The target is the DUF4864 domain-containing protein from an Acidimicrobiaceae bacterium.

Target sequence: MAPTTNPNETVMCIEPYKTAVHERILTQIASLRDGAYEQAREHASESFKSSVDVAGFREIIESGFPFLAENQSVAFGRCRINDGTATVEVRFGEEPAITLVYFLVQSDNRWWIDGASPAVDGLADKIESS

Starting design, a nanobody (VHH), numbered like the target straight along the chain: QVQLVESGGGLVQAGGSLRLSCAASGSVLLIYAVGWYRQAPGKERELVAAIMLYGSRTYYADSVKGRFTISRDNAKNTVYLQMNSLKPEDTAVYYCAAKLYNTDYAYWGQGTQVTVSS

In silico complex, binder last:
């Protein structure tokens, strides 16, 4: 039984939202592994897509996050939700593992990737608490 | 590989407004977040506002919420800090800093002075 929480507070993800955000992330990764950057970008929020075109998106992945397109294990960590937004920790590979925090937003009852950042980034921590 | 240049500082009366700009050059697609920091004499540097350059997320310190707005223009590789209802306690050197997802450290500008007189 989940405890009653104050509106607008960050809480742990519950089903079906937890599965939905996990599946969105895994589907985008699968597209990246297939080299399908147009399809991968379509899993992003409208705000993210308005920020960068397909060519720019590909460059960001290849230059900053090449491990997303590599055949690495994917494990989910902490999942938090707050009023139509979510954060999900995602670990890639093993020894050393690389951890990202994915940001997601809900639109039309579906979850969309709004960005990602390194998990141990002081600036990213501040953005998450807004 | 990234250079940041702040501009827009100056002297303004309390209640006034200023807009700071942070223009980025170099490997600008690799910047995922920009923050505005400020440091007054004798005080520690503090984060004032931050923005993700992809997506929709922002941050504001409690002391500036409702008065300051951070925004970006990715076509110009520039991040702005609109500062309204300025108070003397906003007086500081303002710095922008960029985080790149392929490095562990931030790139910093040289800073711009903001002075708010009563």
């Amino acid at each position: 039984m989940a405890p009653t929480t104050n509106p607008n507070e960050t809480v742990m993800c519950i089903e079906p939202y937890k599965t939905a955000v996990h599946e969105r992330i895994l589907t985008q990764i699968a597209s990246l592994r297939d080299g399908a950057y147009e399809q991968a970008r379509e899993h992003a929020s409208e705000s993210f897509k308005s920020s960068v075109d397909v060519a720019g998106f590909r460059e960001i992945i290849e230059s900053g996050f090449p491990f997303l397109a590599e055949n690495q294990s994917v494990a989910f960590g902490r999942c938090r939700i707050n009023d139509g937004t979510a954060t999900v920790e995602v670990r890639f590979g093993e020894e050393p593992a690389i951890t990202l925090v994915y940001f997601l937003v809900q639109s039309d009852n579906r979850w969309w990737i709004d960005g990602a950042s390194p998990a141990v980034d002081g600036l990213a921590d501040k953005i998450e608490s807004s | 590989q990234v250079q940041l240049v702040e501009s827009g500082g100056g002297l303004v009366q309390a209640g006034g407004s200023l807009r700071l700009s942070c223009a980025a050059s170099g490997s600008v697609l690799l910047i995922y977040a920009v923050g505005w920091y400020r440091q007054a004499p004798g005080k520690e540097r503090e984060l004032v506002a931050a923005i993700m350059l992809y997506g929709s997320r922002t941050y504001y310190a409690d002391s500036v919420k409702g008065r300051f707005t951070i925004s970006r223009d990715n076509a110009k590789n520039t991040v702005y800090l609109q500062m309204n209802s300025l108070k003397p306690e906003d007086t500081a050197v303002y710095y922008c800093a960029a985080k790149l997802y392929n490095t562990d450290y931030a790139y910093w500008g040289q800073g711009t002075q903001v002075t708010v007189s009563s």

Everything that follows, structures and binding outcomes alike, comes from computational prediction, and nothing was measured in the laboratory.

The first variant carries two substitutions, T to R at position 58 and D to N at position 104. It is a better predicted binder than the starting design, and both changes carry forward in the new incumbent. Position 58 lies in CDR2, one of the nanobody's three variable loops, where the backbone of T58 hydrogen-bonds to the target's S130; R58 comes only lightly near that residue. Position 104, in CDR3, has no lasting contact as D and a faint one with the target's V120 as N. These contacts do not account for the gain. One possibility is charge: the pair makes the binder more positive, and the target's site includes the acids E59, D114 and D121. The two substitutions are not separated.

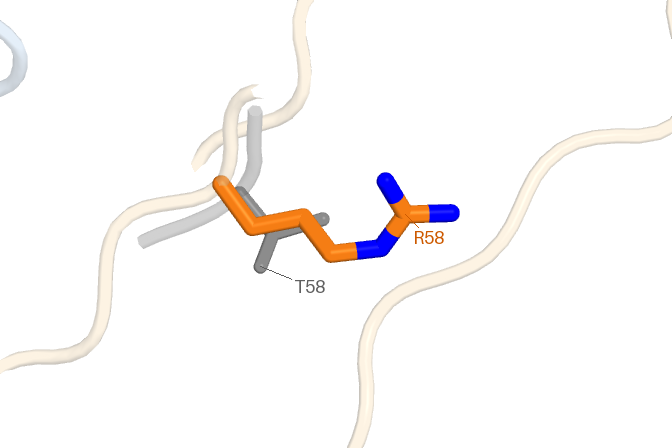
T to R at position 58, with the old side chain in gray and the new one in orange; no target residue, which would be blue, lies close enough to be drawn. In every panel, a dashed line is a polar contact in that particular model; the text goes by what most predictions agree on, which may be fewer bonds.

The next variant replaces Y with T at position 59, also in CDR2. As a predicted binder it is about level with the incumbent, which stays as it was. Y59 lies against the target's K126 and I127, whereas the smaller T59 makes just a slight contact with L123. Elsewhere, the binder's L47 no longer packs against L123, and the side chain of R57 gives up a hydrogen bond to the backbone of A86. On contacts alone one would expect a loss, so the even result is not explained; it does suggest that an aromatic ring at position 59 is not indispensable.

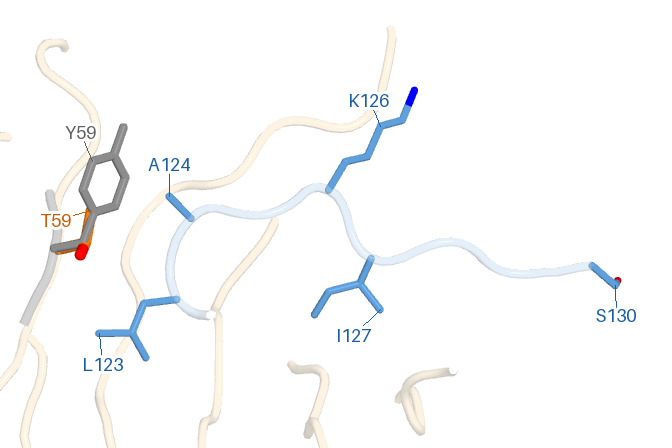
Y to T at position 59, near target residues L123, A124, K126, I127 and S130.

At position 28, in CDR1, V becomes T. This variant is neither a better nor a poorer predicted binder to any clear degree, and the incumbent is kept. Neither V28 nor T28 has a lasting contact with the target, so exchanging a nonpolar side chain for a polar one of similar size probably matters little here. The one recorded difference is at a distance, where R57 again loses its hydrogen bond to the backbone of the target's A86.

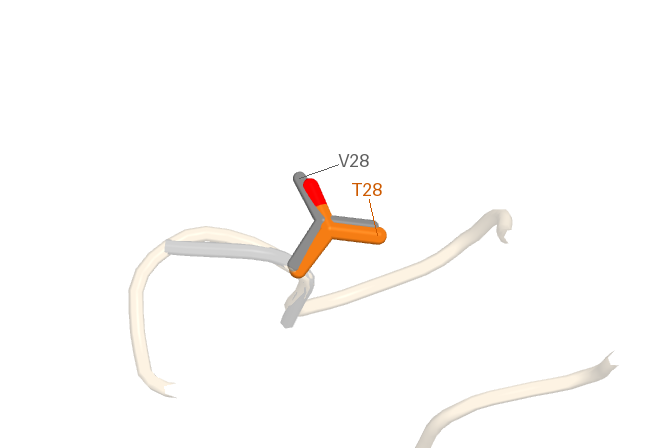
V to T at position 28, with no target residue close enough to be drawn.

Two substitutions come together in the following variant: Y to M at position 32, in CDR1, and L to T at position 53, in CDR2. The result is a better predicted binder, so M32 and T53 join the incumbent. Y32 packs against the target's S117 and P118 and hydrogen-bonds to D121; M32 keeps the packing but not the hydrogen bond. Position 53 grazes S51 before and after. The side chain of R57 also moves its hydrogen bonding from the backbone of A86 to that of I127. M is nonpolar and flexible, which may suit the surface around P118 well enough to offset the lost bond, but the pair does not show which substitution helps.

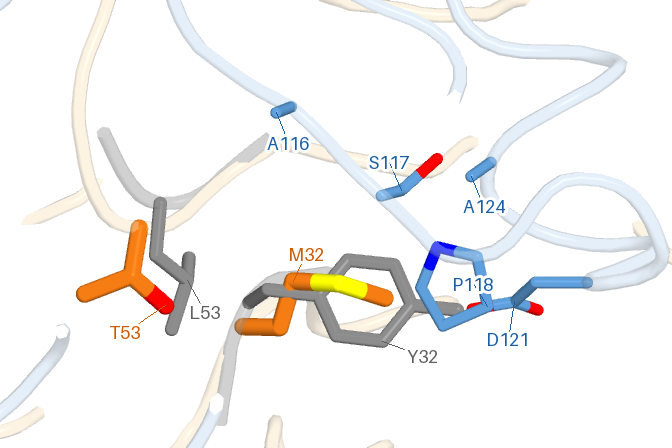
Y to M at position 32 and L to T at position 53, with target residues A116, S117, P118, D121 and A124.

Now Y gives way to W at position 54 and R to Y at position 58, both in CDR2. This is a far poorer predicted binder, and the incumbent stands. Y54 sits among the target's F48, S51, V52 and I60, a mostly nonpolar group with one hydroxyl-bearing residue, while the backbone of R58 shares a hydrogen bond with the backbone of E128. For the variant, the modelling does not settle on a trustworthy placement, so no new contacts can be read. W is aromatic like Y but bulkier, and that extra size may be poorly accommodated. The simultaneous loss of positive charge at position 58 leaves the blame undivided.

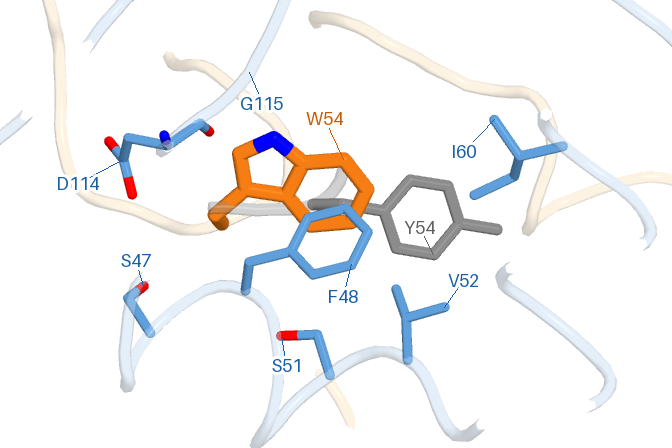
Y to W at position 54, among target residues S47, F48, S51, V52, I60, D114 and G115.

A single substitution follows, A to L at position 50 in CDR2. It gives a better predicted binder, and L50 enters the incumbent. A50 rests against the target's I127; L50 instead packs against L123. There are costs nearby: A33 lets go of L123, Y59 lets go of I127, and R57 loses its hydrogen bond to the backbone of I127. Since the variant changes nothing else, the gain belongs to this position. A larger nonpolar side chain facing a nonpolar leucine is a plausible reason, though the contacts are exchanged rather than simply added.

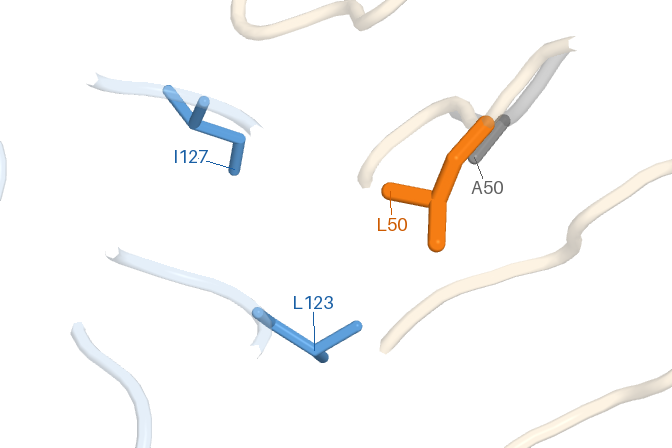
A to L at position 50, beside target residues L123 and I127.

The next variant puts E in place of Y at position 54 and M in place of Y at position 101, in CDR3. It is a far poorer predicted binder than the incumbent, which is retained. Y54 still packs against F48, S51, V52 and I60 of the target, and Y101 covers I60 and F65. With both tyrosines gone, the model offers no dependable arrangement of the two proteins. A negative charge is a poor match for the nonpolar residues around position 54, which probably contributes, but M101 also removes an aromatic ring, and the two effects cannot be told apart.

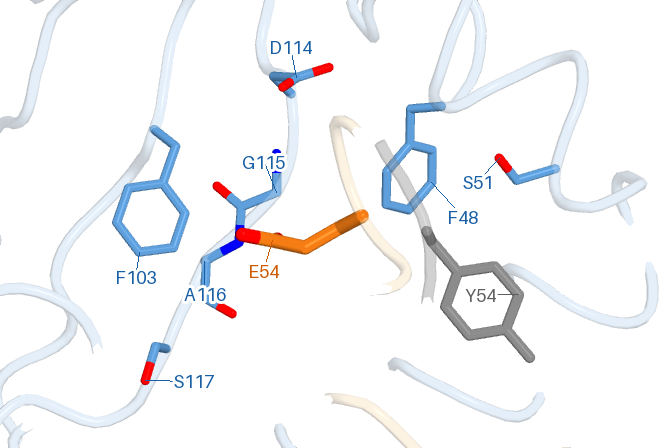
Y to E at position 54, laid onto the earlier design's pose, with target residues F48, S51, F103, D114, G115, A116 and S117.

In CDR2 again, G becomes R at position 55 and R becomes L at position 57. The outcome is a far poorer predicted binder, and neither substitution is kept. The backbone of G55 hydrogen-bonds to the target's S47. R57 does more: it packs against T85, F103 and I127, its side chain hydrogen-bonds to the backbone of A86 and L104, and it forms a salt bridge with D114. No reliable placement emerges for the variant. L can supply nonpolar contact but neither the charge nor the hydrogen bonds of R, a likely part of the loss; the bulk added at position 55 may be another.

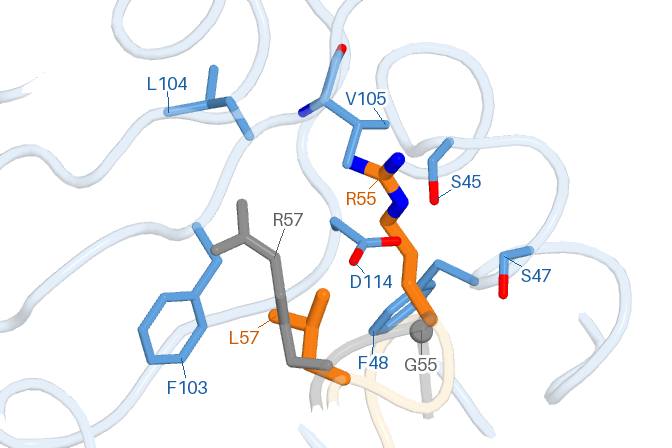
G to R at position 55 and R to L at position 57, laid onto the earlier design's pose, with target residues S45, S47, F48, F103, L104, V105 and D114.

Position 57 is then changed alone, from R to E. This too is a far poorer predicted binder, and the incumbent remains. The contacts at stake are the same: packing on T85, F103 and I127, hydrogen bonds to the backbone of A86 and L104, and the salt bridge with D114. E reverses the charge, so attraction to the target's D114 would turn into repulsion, the simplest reading of a variant for which the model finds no convincing pose. With no second substitution present, the loss can be assigned to this position.

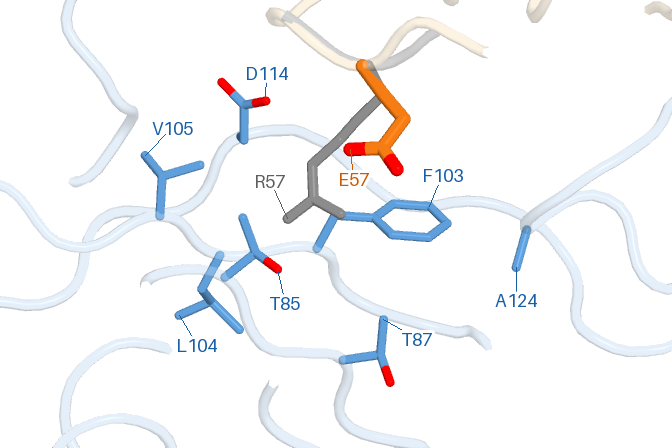
R to E at position 57, with target residues T85, T87, F103, L104, V105, D114 and A124.

Another variant pairs Y to I at position 54 with G to K at position 55. It is a far poorer predicted binder, so Y54 and G55 stay. I54 is nonpolar, as are several of its target neighbors F48, V52 and I60, yet it lacks the aromatic ring and hydroxyl of Y. At position 55, K places a long charged side chain where G has none, beside the backbone hydrogen bond to S47. Either change could disturb the site, and the modelled complex is too uncertain to say which does.

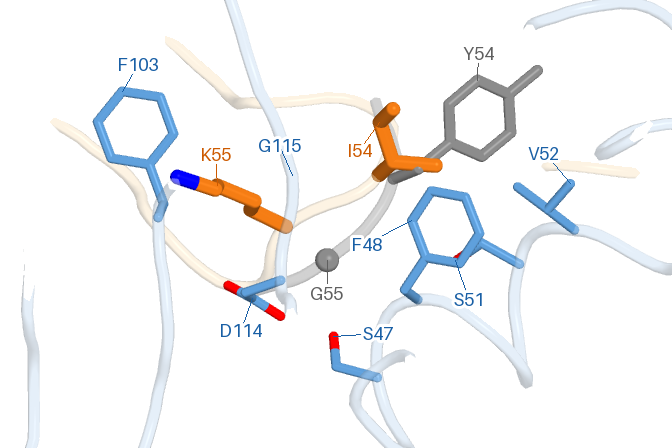
Y to I at position 54 and G to K at position 55, with target residues S47, F48, S51, V52, F103, D114 and G115.

Next, R becomes Y at position 57 and R returns to T at position 58. The variant is a far poorer predicted binder, and the incumbent is unchanged. Y57 holds on to F103 but loses the packing on T85 and I127, the hydrogen bonds to the backbone of A86 and L104, and the salt bridge with D114. T58 lacks the backbone hydrogen bond that R58 makes to S130, and in CDR3 K99 loses its salt bridge with the target's D121. An aromatic ring can pack on F103, but it cannot replace the positive charge of R57, which probably accounts for much of the damage, though position 58 changes too.

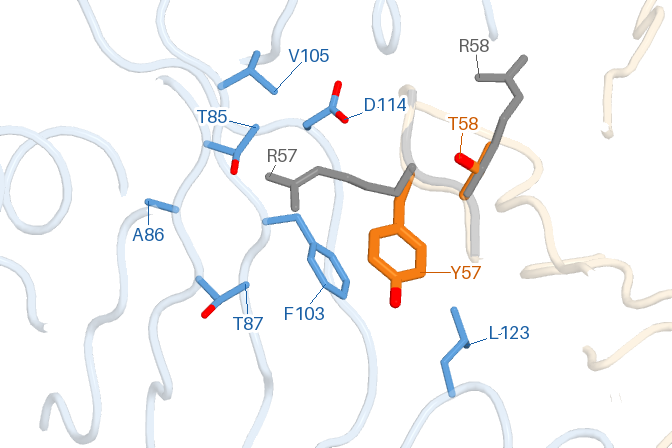
R to Y at position 57 and R to T at position 58, with target residues T85, A86, T87, F103, V105, D114 and L123.

The following variant trims L to A at position 30, in CDR1, and turns K into N at position 99, in CDR3. It is a poorer predicted binder, and both original residues are retained. L30 packs against the target's S63, and K99 forms a salt bridge with D121; A30 and N99 have no lasting contacts. Y101 gains packing on G64, evidently not enough to compensate. N is polar but uncharged, so it cannot restore the salt bridge. That is a reasonable cause, although the shortened side chain at position 30 may share it.

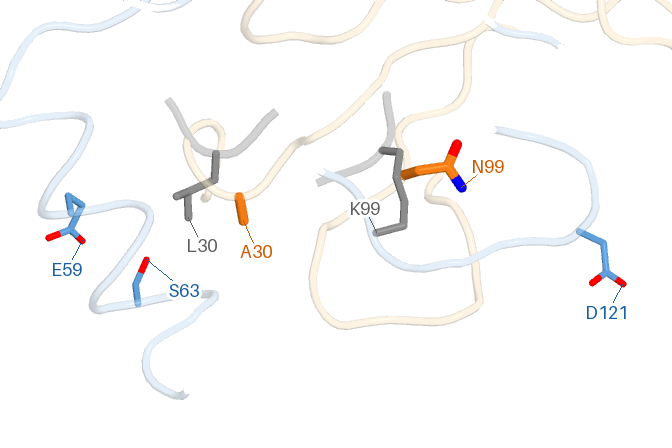
L to A at position 30 and K to N at position 99, with target residues E59, S63 and D121.

At position 102, in CDR3, N is replaced by S. The variant is a better predicted binder, and S102 becomes part of the incumbent. N102 only brushes the target's S63; S102 lightly meets both S63 and G64, while L29, in CDR1, gains packing on I60. The smaller side chain may sit more comfortably beside these small target residues. The direct contacts are slight, so they explain the gain only in part, but as the sole substitution it can be credited with the result.

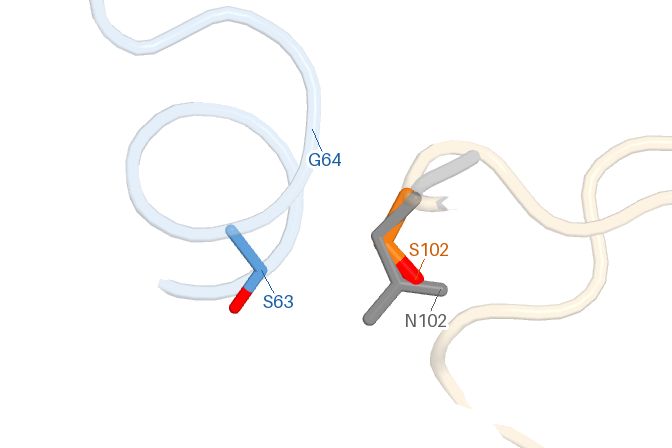
N to S at position 102, beside target residues S63 and G64.

Position 59 is revisited, this time with Y to D. This is a poorer predicted binder, and Y59 stays in the incumbent. Y59 packs against the target's K126, which D59 hardly meets. The modelled pose shifts as well: L29 loses I60, M52 loses I127, and R57 loses T85. Opposite charges might have been expected to draw D59 to K126, but no salt bridge appears. Because the uncharged T was roughly neutral here in an earlier incumbent, the acid's negative charge, rather than the missing ring alone, is the likelier problem.

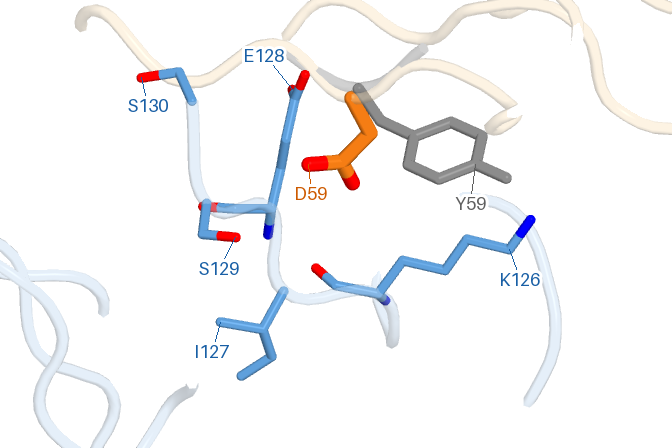
Y to D at position 59, with target residues K126, I127, E128, S129 and S130.

Two CDR3 substitutions are combined in the next variant, T to D at position 103 and Y to K at position 105. It is a poorer predicted binder, and the incumbent holds. Neither T103 nor Y105 has a lasting contact with the target, and afterwards only K105 comes near it, lightly, at S130. The effect appears elsewhere, in a shifted pose: Y37 and A106 gain packing on I127, while L47 loses K126, M52 loses I127 and R57 loses T85. The new charges may disturb how the binder settles, but the contacts do not reveal how, or which substitution is responsible.

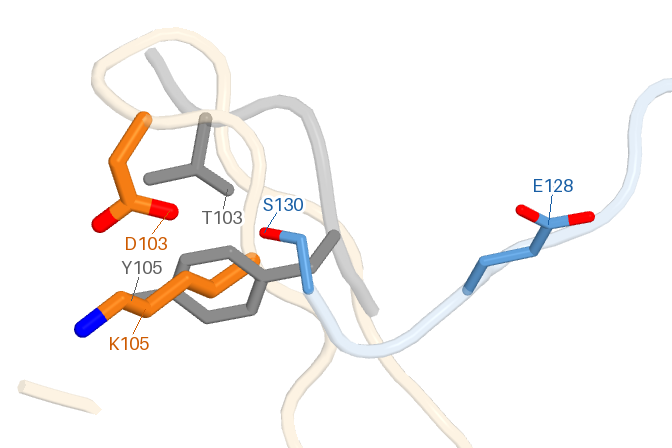
T to D at position 103 and Y to K at position 105, with target residues E128 and S130.

The incumbent at this point is the best design overall. It differs from the start by M32, L50, T53, R58, S102 and N104, and it is a far better predicted binder than the starting design, with a confidently modelled interface.

Best design: QVQLVESGGGLVQAGGSLRLSCAASGSVLLIMAVGWYRQAPGKERELVALIMTYGSRRYYADSVKGRFTISRDNAKNTVYLQMNSLKPEDTAVYYCAAKLYSTNYAYWGQGTQVTVSS

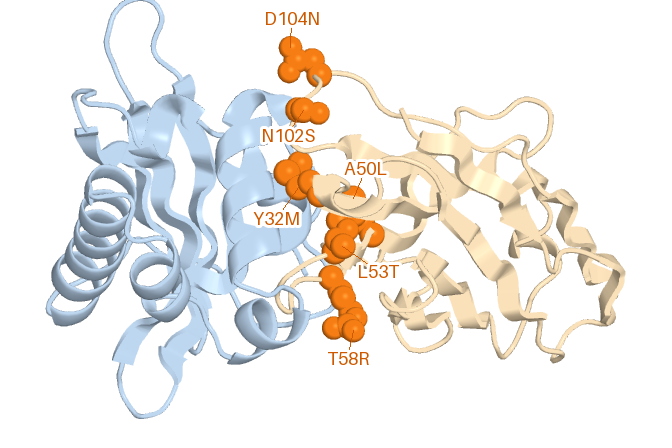
The whole complex, with the target in pale blue, the binder in pale orange, and the side chains that differ from the start shown as orange spheres.

What this target wants from a binder, as far as the predictions go, is centered on CDR2. Position 57 has the clearest demand: a positively charged R that meets D114, hydrogen-bonds to the backbone of A86 and L104, and packs on F103. E alone is far poorer there, and L and Y fail in combinations. Position 54 favors Y among F48, S51, V52 and I60; W, E and I all accompany large losses, though each arrives with a second substitution. G55 is best left alone, since both attempts to put a long, positively charged side chain there fail, again in company. Position 50 rewards a larger nonpolar residue, with L better than A.

Around this center, the predictions favor keeping K99 opposite D121, L30 against S63 and Y101 over I60 and F65, though none of these was tested alone. M is acceptable at position 32 beside S117 and P118, and a small S suits position 102 near S63 and G64. Position 59 tolerates T but not D, and position 28 seems indifferent to V or T. R58 and N104 arrived together in a better variant, so their separate worth is open, as is that of T53. The main things to avoid are negative charge at positions 57 and 59, and the loss of R57's several contacts. Changes to residues that do not touch the target also deserve caution, because the pair at positions 103 and 105 coincides with a shifted pose and a poorer prediction.